The binding site on this four helix bundle protein from Eubacteriales posed a problem of mixed chemistry. Its helices displayed small and branched hydrophobic side chains among glutamates, lysines and other polar groups, so a binder had to cover greasy surface while accommodating the charges beside it.

Target sequence: MIGPIVEQSIEFGVDIVEYYKWLVYEKKEFVLSKQILRSGTSIGANVHEGNFAVSRNDFIYRMQIALKEASETEYWLIILAKTGFLPQNFHSLKNKCTSLKKMLISTLNTAKNKN

The starting design, an 85-residue helical minibinder: DDDDDDEDLEEFLEDIGDIFKDFAAILMDFMEKNSDEAGPKELKKVKRLADEILDSEDFSKETLDKFFELLKVVKDFLKKRRARS

All structures were modelled, and all binding effects were predicted from them rather than measured. A script chose each candidate's substitutions and applied them to the parent sequence, meaning the best design so far.

## Candidate 1: F12→Y and K75→R

Binder F12, on helix 1, lay against target K34, while K75, on helix 3, touched target V14 and E18. For the F12→Y, K75→R variant, predicted affinity rose, and it became the parent sequence.

Y12 packed against target Y20, F30 and K34 and hydrogen-bonded to S33 and the F30 backbone. R75 formed salt bridges with target D15 and E18. Both substitutions added polar contacts while preserving packing, so either could have helped.

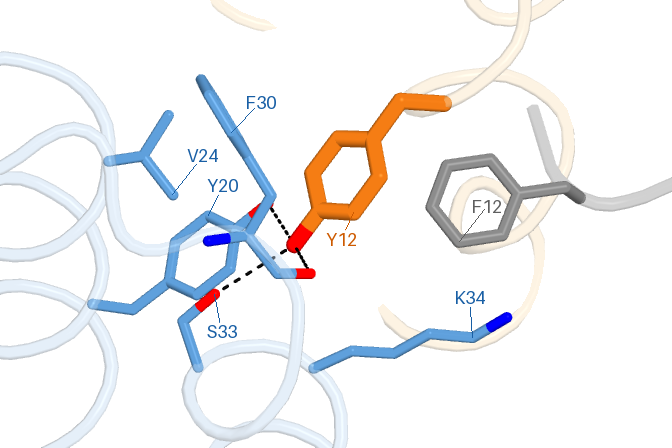
F12→Y, with the old side chain in gray, the new one in orange, and target Y20, V24, F30, S33 and K34 in blue. Each close-up shows one of several predicted models, with close polar atoms joined by dashes; the discussion ignores those that don't recur across predictions.

## Candidate 2: D4→M, F23→Y and L71→I

Binder D4, in a loop, had no steady partner. F23, on helix 1, covered target G13, V14, V17 and T41, and L71, on helix 3, touched both valines. Following these substitutions, the target was predicted to be bound better, and all three were carried forward.

Y23 hydrogen-bonded to the backbone of target I10, I71 kept both valine contacts, and M4 grazed target F30. Glycine leaves the neighbouring backbone accessible, which plausibly suited a tyrosine hydroxyl, although a new salt bridge from binder D15 to target K34 may also have contributed.

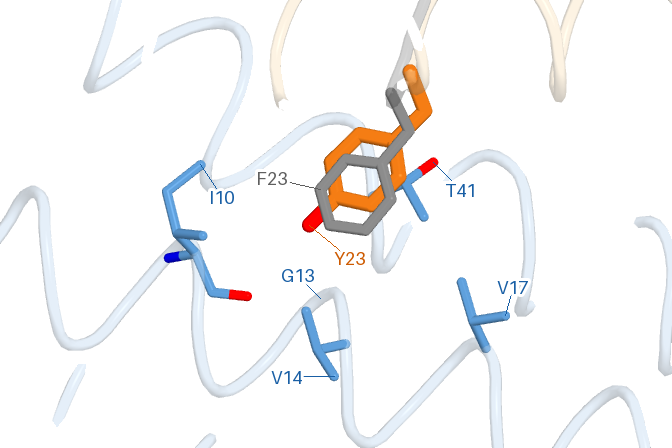
F23→Y beside target I10, G13, V14, V17 and T41.

## Candidate 3: F20→K, F30→W and R82→H

On helix 1, binder F20 touched target Y20 and L37, and binder F30 touched target V6 and I10. On helix 3, R82 paired with target E11. The modelled binder probably held the target just as tightly, and the parent sequence stayed.

K20 and H82 made no lasting contacts, whereas W30 reached target E7, I10 and H48, and binder R75 picked up target E11. Gains may have offset losses.

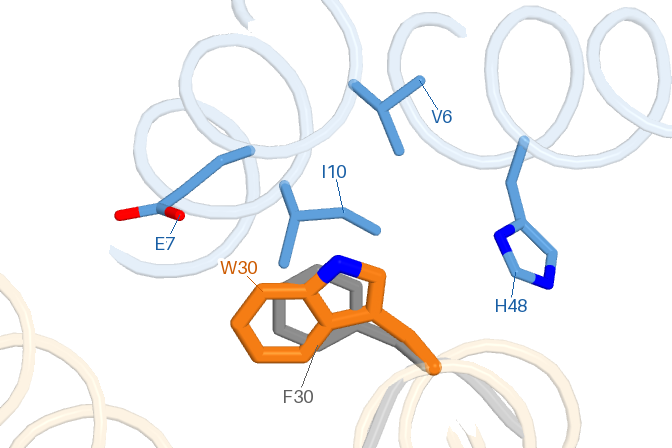
F30→W beside target V6, E7, I10 and H48.

## Candidate 4: D15→L and F20→W

Binder D15, on helix 1, formed the salt bridge to target K34, and F20 rested on target Y20 and L37. In predicted binding, this candidate was far inferior to the parent sequence and was dropped.

L15 only brushed target K34, and W20 kept target L37 but lost Y20. Leucine cannot pair with a charge, which may explain the decline, but tryptophan's bulk could have shared the blame.

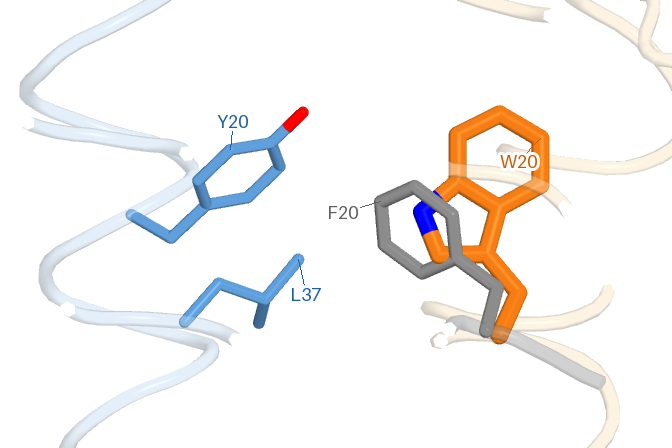
F20→W beside target Y20 and L37.

## Candidate 5: L27→M and F68→Y

Binder L27, on helix 1, touched target I10, and F68, on helix 3, spanned target V17, K21 and Y25. After both substitutions, the binder was predicted to bind more weakly, so neither was kept.

M27 had no steady partner, Y68 lost target Y25, and binder Y23 lost target V17. Thinner hydrophobic packing was the likely cost.

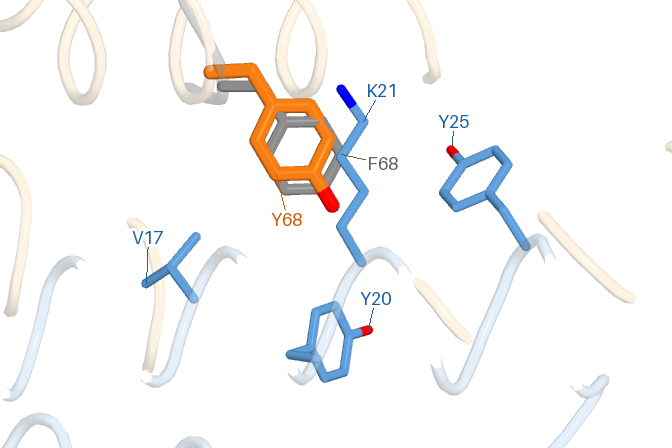
F68→Y beside target V17, Y20, K21 and Y25.

## Candidate 6: M4→A and I19→V

Binder M4 grazed target F30, and I19, on helix 1, lay against target L37 and R38. For this variant, computed affinity stayed level, leaving the parent sequence in place.

A4 lost the glancing contact, while V19 retained both partners. A smaller branched side chain apparently sufficed there.

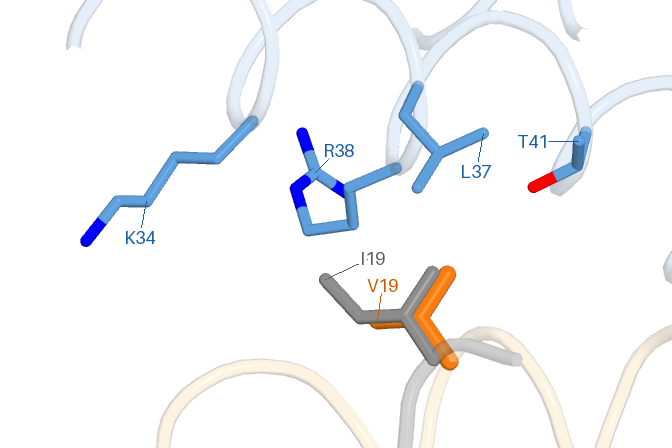
I19→V beside target K34, L37, R38 and T41.

## Candidate 7: M4→K, D65→N and F67→W

Binder M4 lightly touched target F30. On helix 3, D65 had no steady partner and F67 met target V17. Following the substitutions, the target was predicted to be bound far worse, and the candidate was discarded.

K4 made no stable contact, and N65 skimmed target Y25. W67 still met target V17, but binder Y23 no longer did. The larger ring may have disturbed this shared packing, though its effect was not isolated.

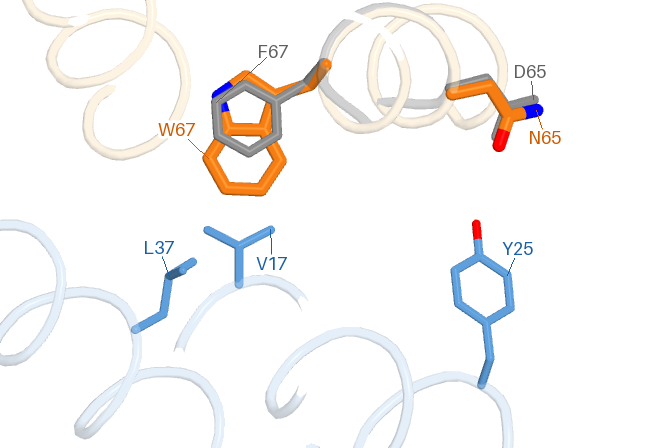
F67→W and D65→N with target V17, Y25 and L37.

## Candidate 8: D2→T and R81→I

Binder D2 sat in a loop without a steady contact, and R81, on helix 3, formed a salt bridge with target E7. Together, the substitutions probably tightened modelled binding, and this became the parent sequence.

T2 remained unengaged, I81 grazed target I2 and E7, and binder R82 took over the bridge to E7. That handover, or one less acidic residue facing an acid-rich site, may have helped, but the contacts gave no clear explanation.

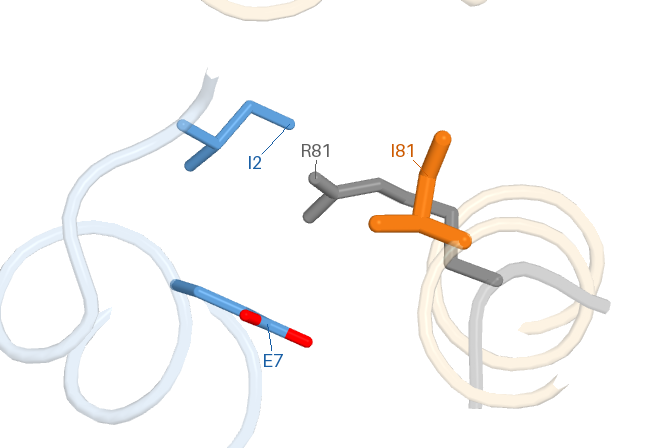
R81→I beside target I2 and E7.

## Candidate 9: I16→W and N34→L

Along helix 1, binder I16 touched target Y20, and N34 touched target I2. In computed binding, the pair made the binder much inferior to the parent sequence, which was retained.

W16 met target K34 instead of Y20, and L34 found no steady partner. Binder F77 also lost target I2, and binder R82 lost its bridge to target E7. Such scattered losses suggested a shifted fit, which either substitution could have caused.

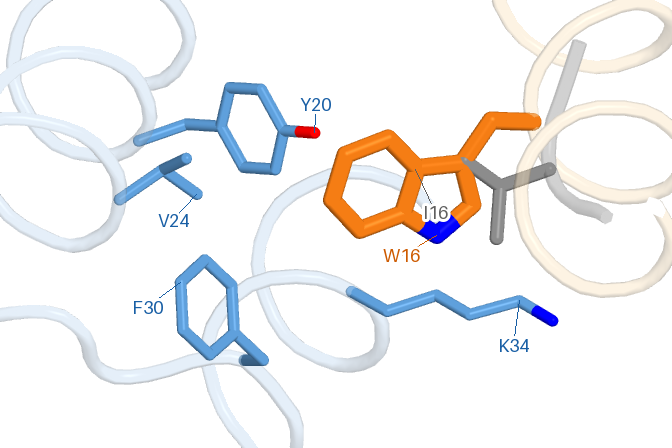
I16→W beside target Y20, V24, F30 and K34.

## Candidate 10: D15→E and I26→T

Binder D15 paired with target K34, and I26, on helix 1, covered target A45, H48 and E49. Afterwards, the binder was expected to bind about as strongly as before, and the parent sequence stood.

E15 preserved the salt bridge, suggesting that charge mattered more than length. T26 kept only target A45, so the other contacts seemed dispensable.

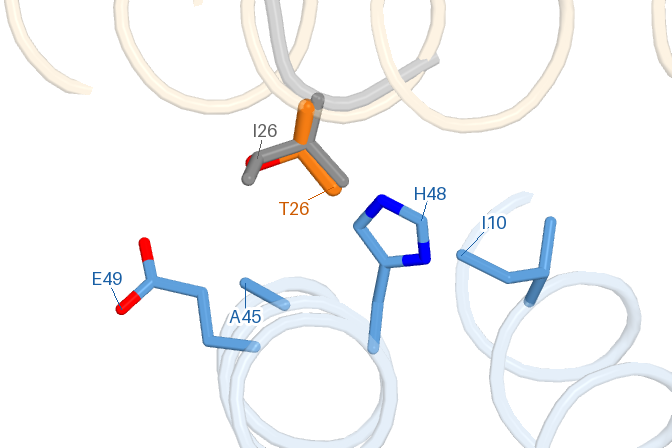
I26→T beside target I10, A45, H48 and E49.

## Candidate 11: Y23→E, I26→L and K61→R

Binder Y23 hydrogen-bonded to the target's I10 backbone and covered its G13, V17 and T41. I26 touched target A45, H48 and E49, and K61, on helix 3, brushed target Y25. Predicted affinity fell for this variant, and it was set aside.

E23 retained only target T41. L26 packed against target I10, A45 and H48, and R61 still grazed target Y25. The likeliest cause was trading an aromatic ring for a carboxylate, which is costly to bury on a largely nonpolar patch.

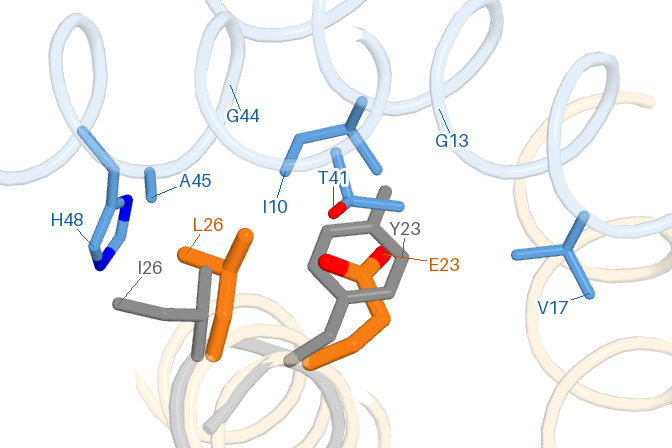
I26→L and Y23→E with target I10, G13, V17, T41, A45 and H48.

## Candidate 12: L9→K and F30→R

Binder L9, on helix 1, had no steady target contact, while binder F30 covered target I2, V6 and I10. With these substitutions, the target was expected to be bound far worse, and both were dropped.

K9 stayed unengaged, and R30 kept only target V6. Binder L27 lost target I10, and binder N34 and F77 lost target I2. Arginine probably suited this greasy cluster poorly, though an effect of K9 on the binder's fold could not be excluded.

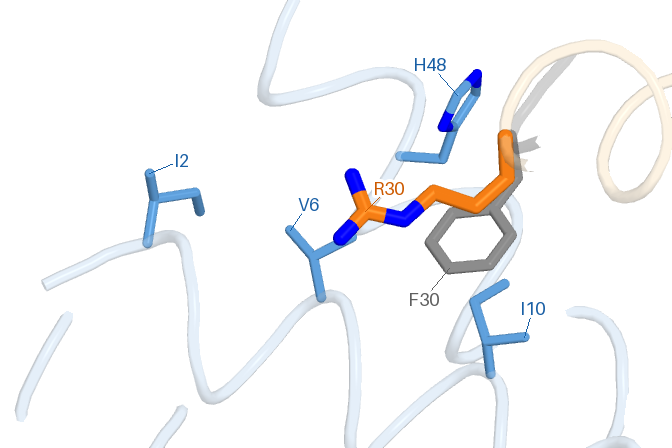
F30→R beside target I2, V6, I10 and H48.

## Candidate 13: I26→T and S85→Q

Binder I26 rested on target A45, H48 and E49, and the terminal S85 had no steady partner. The predicted grip on the target was about as tight, so the parent sequence was unchanged.

T26 again kept only target A45, and Q85 stayed free. Binder Y23 gained a hydrogen bond to the target's V14 backbone. This second level result strengthened the case that position 26 tolerated threonine.

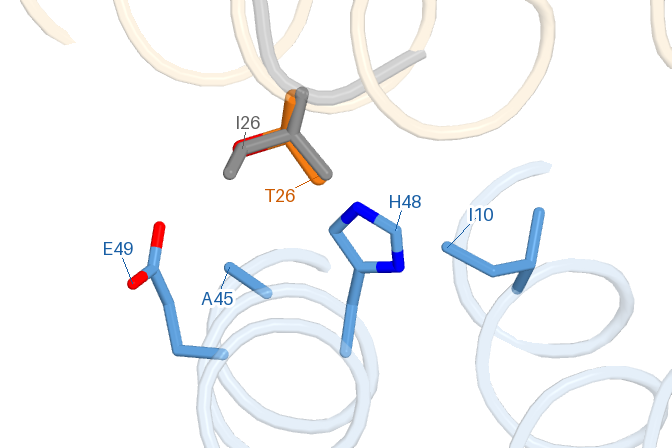
I26→T with target I10, A45, H48 and E49.

## Candidate 14: M4→D and D29→S

Binder M4 lay against target F30, and D29, on helix 1, hydrogen-bonded to target H48. In predicted binding, the candidate was on par with the parent sequence and did not replace it.

S29 kept the hydrogen bond and also packed against the histidine, while D4 lost contact. As with alanine earlier, removing the methionine appeared to cost little.

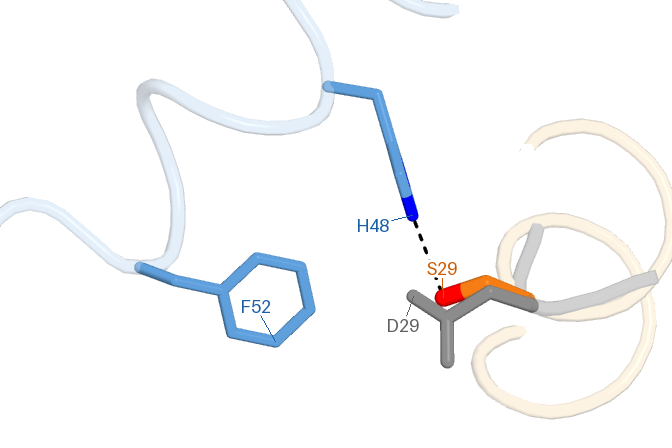
D29→S beside target H48 and F52.

## Candidate 15: T2→Q, L27→F and F67→Y

Binder T2 had no steady partner, L27 touched target I10, and F67 touched target V17. Following the substitutions, the binder was predicted to bind much more weakly, and none was kept.

Q2 reached target F30, F27 met target I10 and V14, and Y67 stayed on target V17. Yet binder Y23 lost both its backbone hydrogen bond and its contact with V17. Larger neighbours may have crowded it out of position.

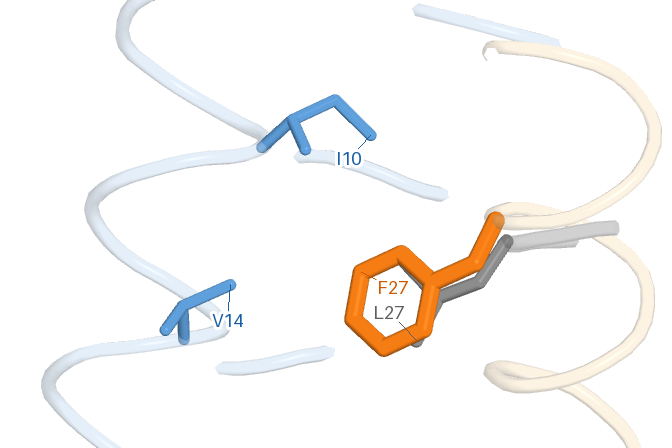
L27→F beside target I10 and V14.

## Candidate 16: Y12→W and D15→I

Binder Y12 hydrogen-bonded to target Y20 and leaned on target F30, while binder D15 paired with target K34. Computed affinity fell for this variant, and the parent sequence remained.

W12 exchanged its partners for target K34, and I15 made no steady contact. Losing the hydrogen bond, the salt bridge or both was the probable cause.

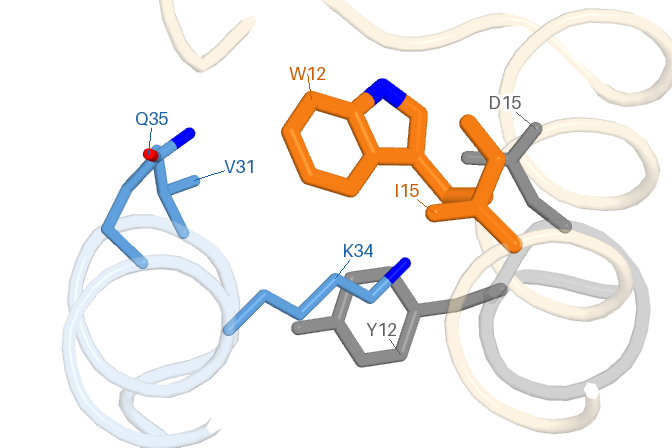
Y12→W and D15→I with target V31, K34 and Q35.

## The best design and its lessons

Candidate 8 was the best overall, with far better predicted binding than the starting design. It carried D2→T, D4→M, F12→Y, F23→Y, L71→I, K75→R and R81→I.

Final sequence: DTDMDDEDLEEYLEDIGDIFKDYAAILMDFMEKNSDEAGPKELKKVKRLADEILDSEDFSKETLDKFFELIKVVRDFLKKIRARS

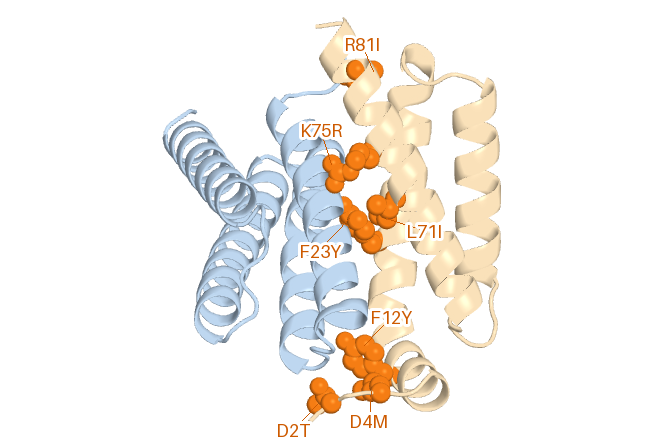
The whole final complex, with the target in pale blue, the binder in pale orange and the substituted side chains as orange spheres.

Because substitutions always came in groups, the preferences at individual positions were inferred. The predictions favored a closely fitted hydrophobic centre over target I10, G13, V14 and V17, built from binder Y23, aliphatic L27 and I71, and phenylalanines at 67 and 68. Every candidate in which position 23 lost target V17 fared worse. Nearby, an aromatic ring at binder position 30 suited the greasy patch around target I10.

At the edges, the predictions favored matched polar groups: tyrosine at binder position 12, an acid at 15 facing target K34, and arginine at 75 facing target D15 and E18. Binder positions 4, 19, 26 and 29 accepted smaller side chains. The changes to avoid were those seen in the weaker predicted binders: charge at 23 or 30, a hydrophobic residue at 15, tryptophan at 12, 16 or 20, and larger rings around Y23.